Q: What chemical problem does the DUF465 domain-containing protein from a Gammaproteobacteria bacterium set for a binder?

A: The site is largely helical and mixes nonpolar side chains with acidic and basic ones. A binder has to cover the oily patches while leaving the polar groups with partners or with access to water. All structures and binding changes here are computed, not measured.

Q: The target sequence is: MFEKDQDTVDLLLSESDTFRRLYDKHIVLKSRVKDANGGVISMDPLALEKLKKEKLSLKDQMVVMIKNYHLSHA

The starting binder is: SDEDEFEEVAGRILRRLRDEYKKSGGKMSDEEFISKVRRIIDEVIEEMGASKDVKEKLRRLLEEIEEKRMTPEEILIAFLLIDIS

Structure prediction before any mutation:
Amino acid sequence: MFEKDQDTVDLLLSESDTFRRLYDKHIVLKSRVKDANGGVISMDPLALEKLKKEKLSLKDQMVVMIKNYHLSHA
Amino acid sequence: SDEDEFEEVAGRILRRLRDEYKKSGGKMSDEEFISKVRRIIDEVIEEMGASKDVKEKLRRLLEEIEEKRMTPEEILIAFLLIDIS
């Protein structure tokens, strides 16, 4: 494999169905948390805490995938 | 908050940088890409009416990118990490 100019972000967002699904879900959760924190929508505090934990979990999974991919292709 | 705004601005910048890099077929030099980063940051700041704090964060990031002569991959990863933070 000699595709040295292949960039990690494009490979993850365009070619990894797993990563793209995580990214899309994270965007939705980020928007919901922002709206709840800013008072745009009303949300039960327990429900909001669960969304924040899920958002963090998605970020952690994506960060691991980025690090693993980058180290493998560096 | 300014943190949430920074994340949204970074996501928009990332999307445009990816589009620019794809249009070039990945044949853009590091220096040419950095020049586009500067232009796109300025465009997004103006379009979104970014706050003073977000503008300062972006200017500091651009200075670091230029001083370290970061590659397109490093730059794209940096904006992605902000976007998902």

How do they meet?

A: The binder's fourth helix lies along the target, and its first helix adds contacts that include salt bridges. This design is the initial baseline, and each trial is compared with the baseline of the moment.

Q: What does Ile84Val do, at the end of the binder's fourth helix?

A: It gives a far poorer predicted binder. Ile84 rests against the target's Tyr23 and Met62, and its backbone hydrogen-bonds to His26. With valine, the complex cannot be modelled reliably. Valine is only one carbon smaller, which suggests that this nonpolar contact needs isoleucine's full reach.

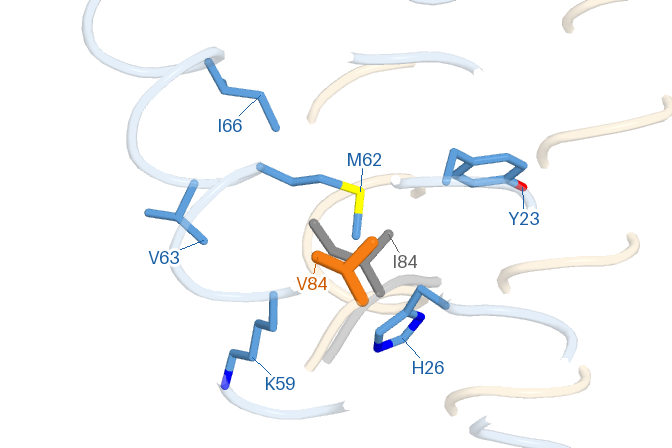
Ile84Val near Tyr23, His26 and Met62, with the old side chain gray, the new one orange and target residues blue. Each close-up shows one of several predicted models, with close polar atoms joined by dashes; the text follows the consensus of the predictions, so the two can differ.

Q: And Ser85Gln, at the binder's C-terminus?

A: The predicted effect is strongly positive, and Gln85 enters the baseline. Serine only grazes the target's Lys55 and Lys59; glutamine grazes those and His26. A longer polar side chain could suit these basic neighbours, but such faint contacts do not explain the size of the gain.

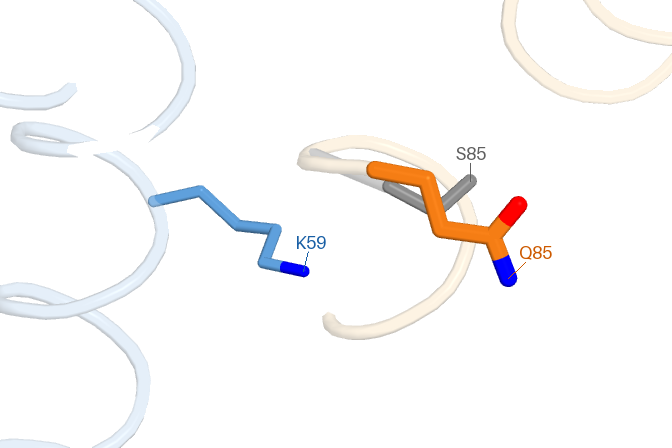
Ser85Gln beside the target's Lys59.

Q: What comes of Tyr21Val, in the first helix?

A: The variant is predicted to bind more tightly, so Val21 is carried forward too. In the baseline, tyrosine just brushes the target's Asp7, and valine makes no lasting contact. The ring may be unhelpful bulk, though the contacts leave the cause open.

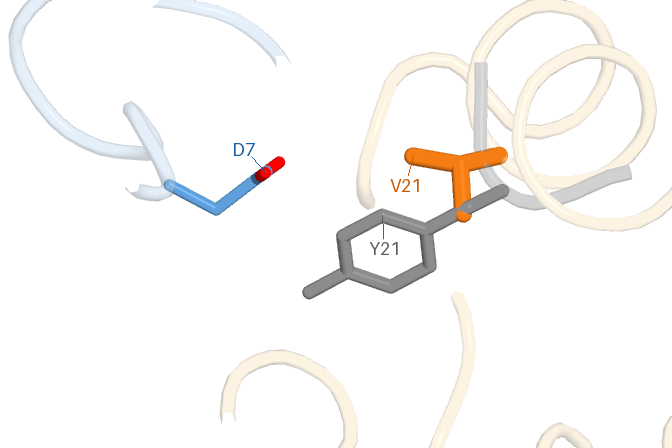
Tyr21Val beside the target's Asp7.

Q: How does Leu80Ala fare, in the fourth helix?

A: It is predicted to be severely damaging. Leu80 nestles among the target's Val9, Tyr23 and Ile66, and the alanine variant has no dependable binding geometry. A lone methyl group probably cannot span that hydrophobic patch.

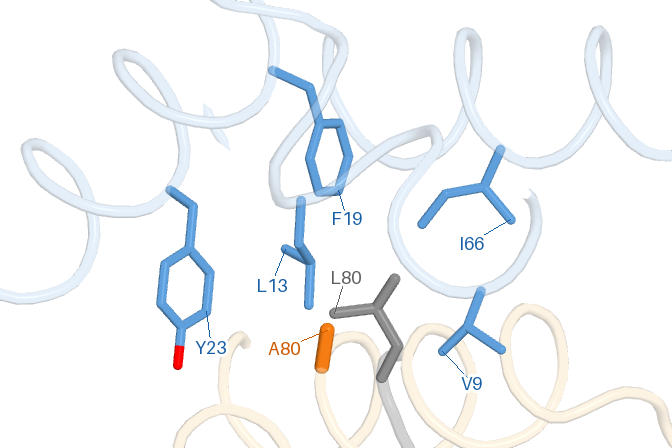
Leu80Ala among the target's Val9, Phe19, Tyr23 and Ile66.

Q: What about Glu73Asn, earlier in that helix?

A: This is a much better predicted binder, and it becomes the baseline. Glutamate lies against the target's Asp7 and Thr8 and hydrogen-bonds to Thr8, including its backbone. Asparagine keeps the Thr8 bonds, adds one to the Gln6 backbone and contacts Phe2. A short neutral amide can both donate and accept hydrogen bonds, and it plausibly relieves repulsion from Asp7.

The target's N-terminus also engages elsewhere: binder Met28 forms a backbone-to-backbone hydrogen bond with Met1, and binder Leu76 meets Phe2. The gain comes although binder Asp83 loses its salt bridge to Lys30 and binder Arg18 now sits near the like-charged Arg20.

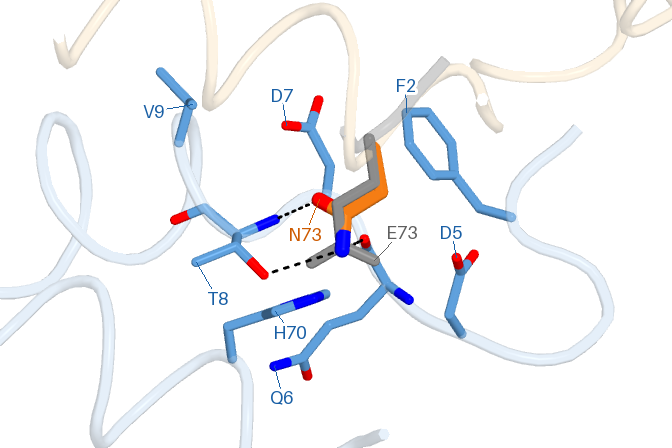
Glu73Asn with the target's Phe2, Gln6, Asp7 and Thr8.

Q: Back in the first helix, what does Val21Leu do?

A: Its predicted effect is negative, so valine stays. Val21 skims the target's Met1, Phe2 and Asp7, whereas leucine skims only Asp7, and binder Met28 loses its hold on Met1. Since valine outperforms both tyrosine and leucine, a compact residue seems to suit this spot, perhaps by leaving room for the target's N-terminus.

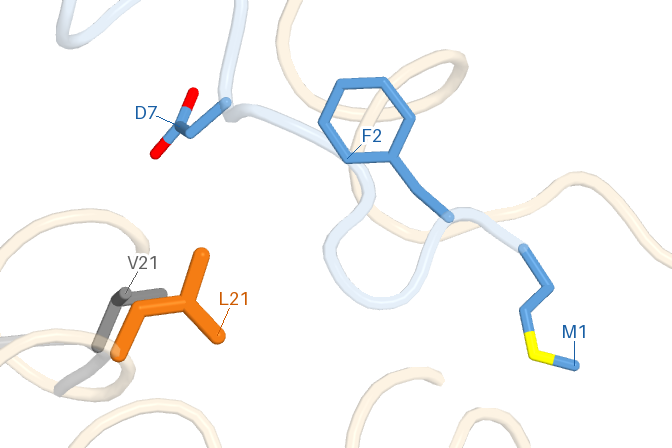
Val21Leu near the target's Met1, Phe2 and Asp7.

Q: What happens with Leu81Asn, in the fourth helix?

A: The variant is predicted to bind far more weakly. Leu81 makes only glancing contact with the target's Val63 and Ile66, yet with asparagine no trustworthy complex emerges. Those contacts hardly account for it. An amide may be costly in nonpolar surroundings, or the leucine may support the binder's own fold.

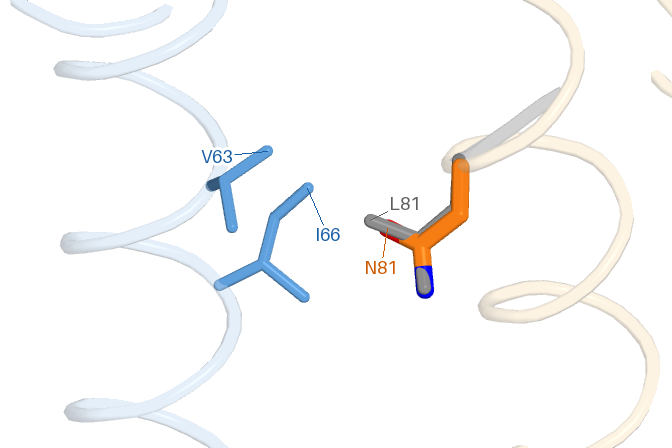
Leu81Asn, overlaid on the baseline pose, near the target's Val63 and Ile66.

Q: And Leu76Gln, in the same helix?

A: The predicted effect is strongly negative. Leu76 sits against the target's Phe2 and Val9, and the glutamine variant cannot be placed with confidence. Those two hydrocarbon side chains offer an amide no hydrogen bonds, so burying one there would probably cost water contacts without compensation.

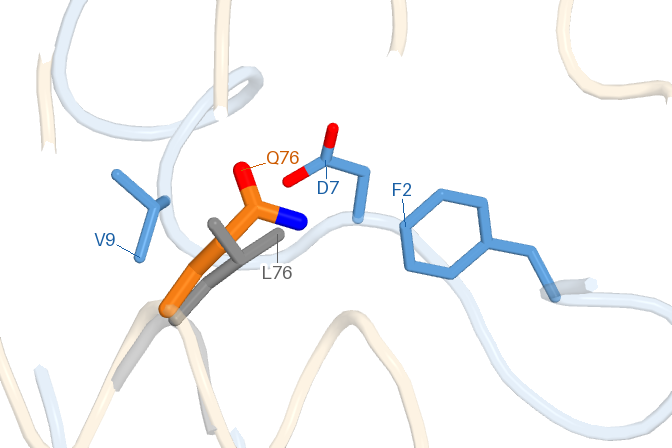
Leu76Gln, overlaid on the baseline pose, with the target's Phe2, Asp7 and Val9.

Q: How does Ile84Trp turn out?

A: It is a much poorer predicted binder. Tryptophan keeps isoleucine's contacts with the target's Tyr23, Lys59 and Met62 and spreads onto His26 and Ile66, but the backbone bond to His26 goes and the binder shifts. Binder Asp83 regains its salt bridge to Lys30, while Glu7 loses its own and Arg18 lets go of the target's Leu13 and Ser14. Taken with valine, this suggests a space closely matched to isoleucine.

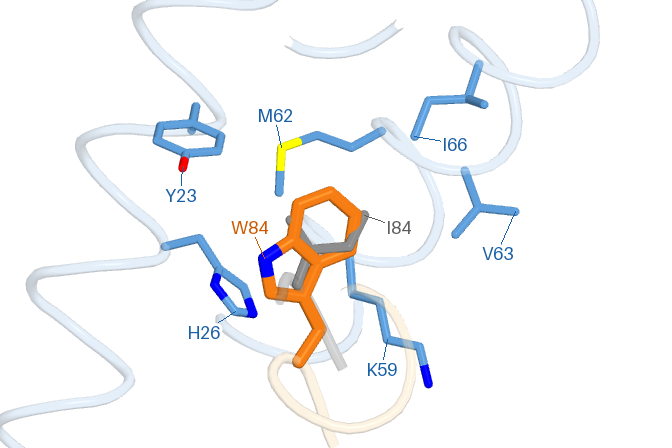
Ile84Trp among the target's Tyr23, His26, Lys59, Met62 and Ile66.

Q: What of Pro72Ala, near the start of the fourth helix?

A: It is predicted to be tolerated, with essentially no change, and the baseline keeps proline. Both residues touch the target's Met1 and Phe2, so the ring appears dispensable. New contacts from binder Val21 and Asp30 to Met1, and from Asn73 to Asp5, bring no clear benefit.

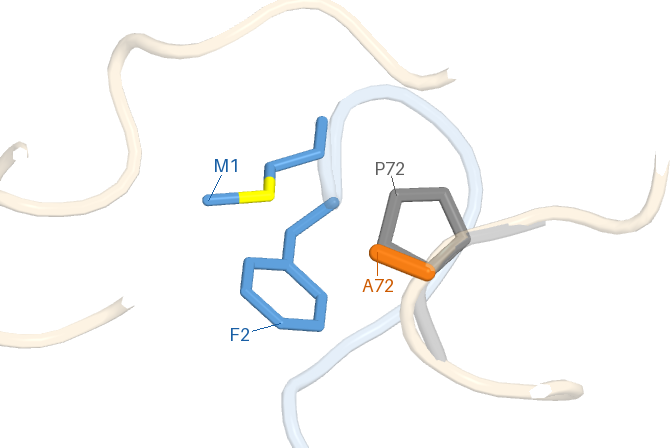
Pro72Ala beside the target's Met1 and Phe2.

Q: What does Ile77Leu do, midway along that helix?

A: Binding is predicted to be weaker. Ile77 lies against the target's Thr8 and His70; leucine keeps Thr8 but trades His70 for Val9. Binder Val21 and Asn73 pick up contacts without making up the difference. The two side chains are isomers, so the position of the branch probably matters.

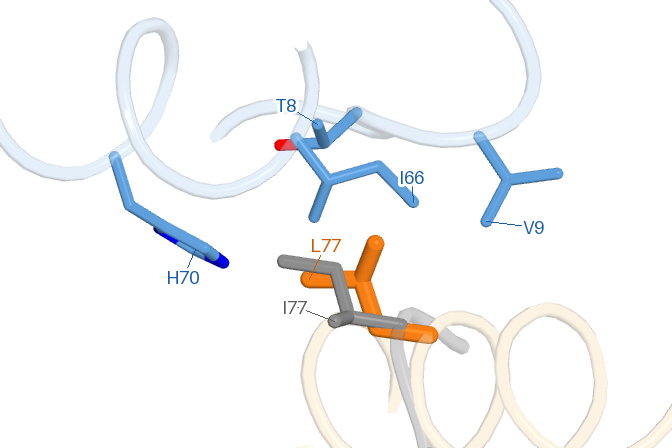
Ile77Leu with the target's Thr8, Val9 and His70.

Q: And Arg18Glu, in the first helix?

A: That mutation is predicted to be highly damaging. Arg18 forms a salt bridge with the target's Asp10, leans on Leu13 and hydrogen-bonds to Ser14. With glutamate, the binder's placement is unresolved. Reversing the charge would turn attraction to Asp10 into repulsion, which apparently outweighs any relief near the target's Arg20.

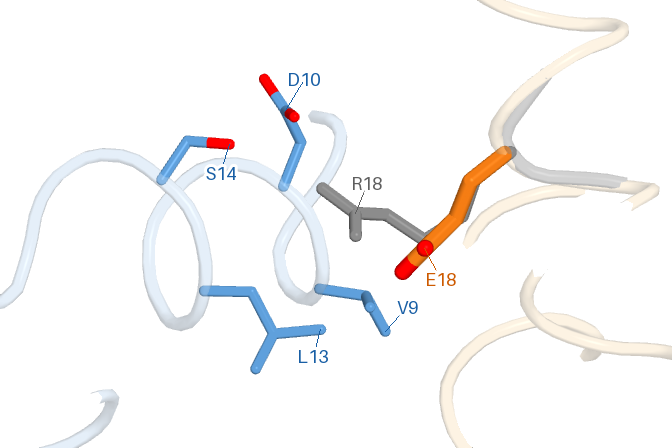
Arg18Glu, overlaid on the baseline pose, near the target's Asp10, Leu13 and Ser14.

Q: What is the outcome for Pro72Ile?

A: A poorer predicted binder. Proline's contacts with the target's Met1 and Phe2 disappear, and isoleucine finds no consistent replacement. Binder Met28 and Phe33 also lose Met1. As alanine is tolerated, the likely trouble is that a larger, branched side chain crowds out the target's N-terminus.

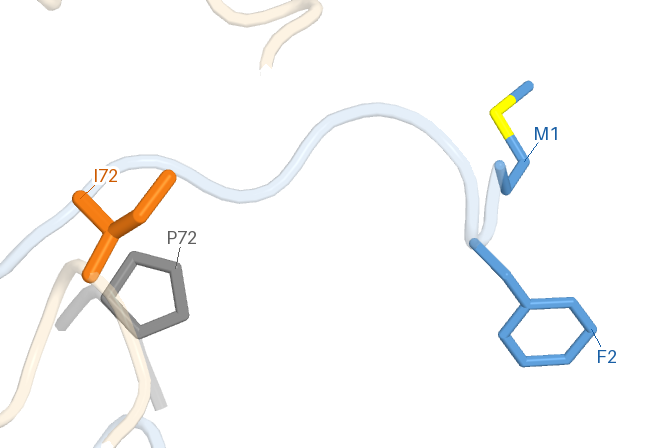
Pro72Ile near the target's Met1 and Phe2.

Q: How about Ile77Tyr?

A: The predicted effect is negative and large. Tyrosine keeps the target's His70 but leaves Thr8 for Leu11 and Tyr69. Binder Met28 and Phe33 release Met1, although Asp83 recovers its salt bridge to Lys30. The ring seems unable to fit where isoleucine does, again pointing to shape.

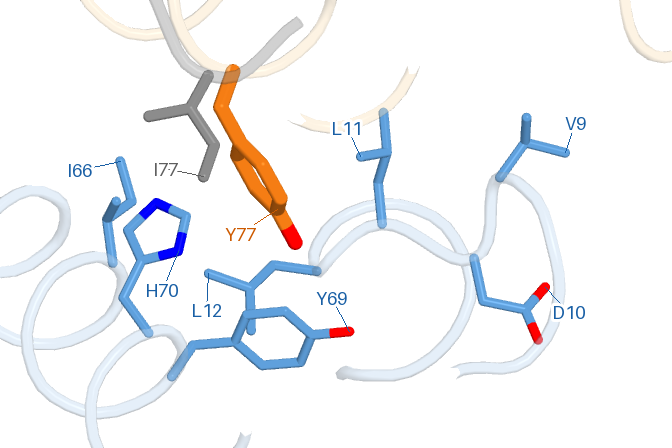
Ile77Tyr with the target's Leu11, Tyr69 and His70.

Q: What does Leu80Gln give?

A: A variant predicted to bind much more weakly, with no reliable bound arrangement. In this baseline Leu80 contacts the target's Val9, Phe19, Tyr23 and Ile66. Glutamine is roughly leucine's size but polar, while alanine is nonpolar but small, so the position appears to need both bulk and hydrophobicity.

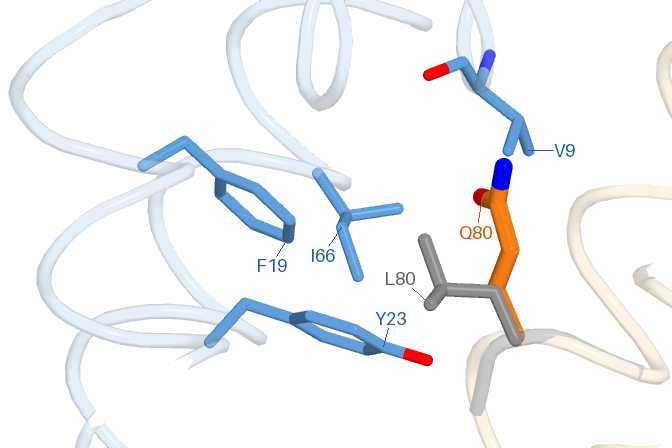
Leu80Gln, overlaid on the baseline pose, among the target's Val9, Phe19, Tyr23 and Ile66.

Q: And Asn73Met?

A: It is predicted to be very damaging. The hydrogen bonds to the target's Gln6 and Thr8 vanish along with the Phe2 contact, and methionine instead touches the target's own residue 73, a histidine. Binder Ile77 loses Thr8, and Met28 loses its backbone bond to Met1. Methionine cannot reproduce the amide's bonds, and glutamate makes only some of them, which suggests that they help hold this target loop in place.

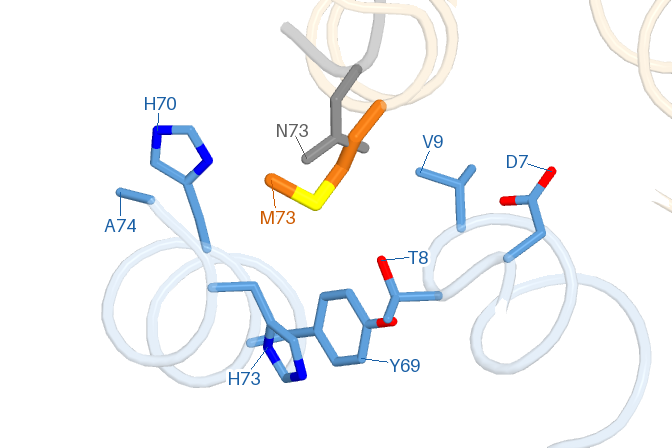
Asn73Met near the target's Asp7, Thr8, His70 and His73.

Q: What does Asp4Glu do, at the start of the first helix?

A: The predicted effect is neutral, and Asp4 stays. Aspartate scarcely reaches the target's Lys34, while the longer glutamate lies against it, and binder Asp83 regains its salt bridge to Lys30. The charge is unchanged, and closer contact at this edge seems to add little.

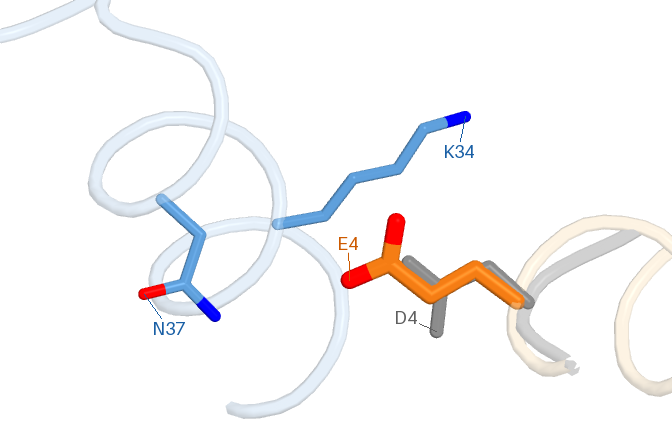
Asp4Glu near the target's Lys34 and Asn37.

Q: How does Arg18Met come out?

A: It makes a far poorer predicted binder. Methionine touches the target's Val9, Asp10 and Leu13 but gives up the salt bridge to Asp10 and the hydrogen bond to Ser14. Binder Met28 and Phe33 lose Met1, while Phe33 gains Phe2 and Asp83 pairs with Lys30. Since neutral and negative replacements both fare badly, arginine's positive, hydrogen-bonding tip is probably what counts.

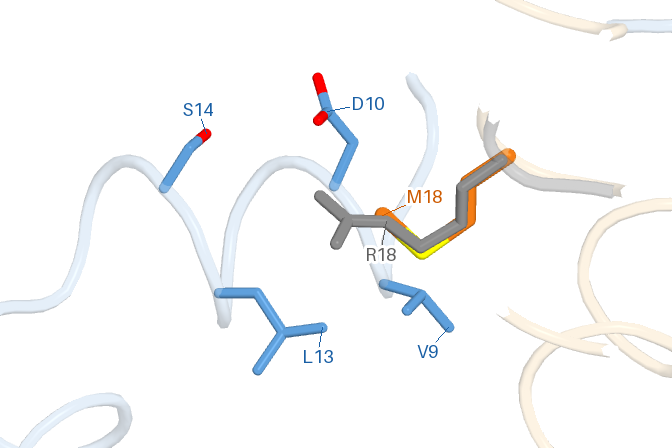
Arg18Met with the target's Val9, Asp10, Leu13 and Ser14.

Q: What about Ile77Met?

A: Predicted binding is much weaker. Methionine abandons the target's Thr8 and His70 for Val9 and Ile66. The binder's Arg18 loses its bond to Ser14 and Met28 its bond to Met1; gains between Gln85 and Lys59, Asp83 and Lys30, and Asn73 and Asp5 do not compensate. None of the three replacements touches both Thr8 and His70, so isoleucine's shape may be what bridges them.

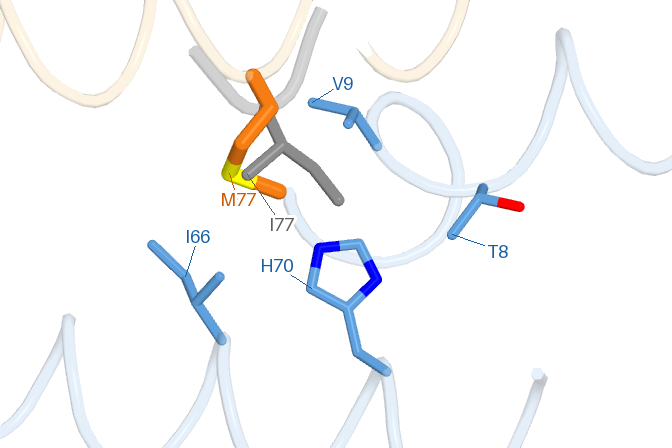
Ile77Met with the target's Thr8, Val9, Ile66 and His70.

Q: Which design is best overall?

A: The one carrying Tyr21Val + Glu73Asn + Ser85Gln. It is a far better predicted binder than the start, and its interface is modelled with confidence.

Its sequence is: SDEDEFEEVAGRILRRLRDEVKKSGGKMSDEEFISKVRRIIDEVIEEMGASKDVKEKLRRLLEEIEEKRMTPNEILIAFLLIDIQ

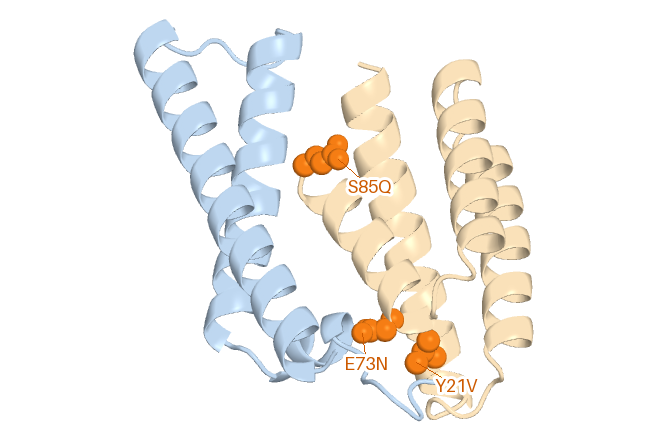
The whole final complex, with the target pale blue, the binder pale orange and the side chains that differ from the start as orange spheres.

Q: What does this target want from a binder?

A: The predictions favor a closely fitted nonpolar face on the fourth helix: Leu76 against the target's Phe2 and Val9, Ile77 against Thr8 and His70, Leu80 among Val9, Phe19, Tyr23 and Ile66, and Ile84 against Tyr23 and Met62, with leucine kept at 81. They also favor two polar anchors, the short amide of Asn73 for the target's Gln6 and Thr8, and the positive charge of Arg18 for Asp10. Compact residues suit binder positions 21 and 72, near the target's N-terminus, and glutamine is preferred to serine at 85.

They weigh against amides at 76, 80 or 81, shrinking 80 or 84, aromatic bulk at 77 or 84, even modest reshaping of 77, and stripping the polar group from 18 or 73. Extra contacts alone are a poor guide: the salt bridge from binder Asp83 to the target's Lys30 returns in several poorer predicted binders and is absent from the best.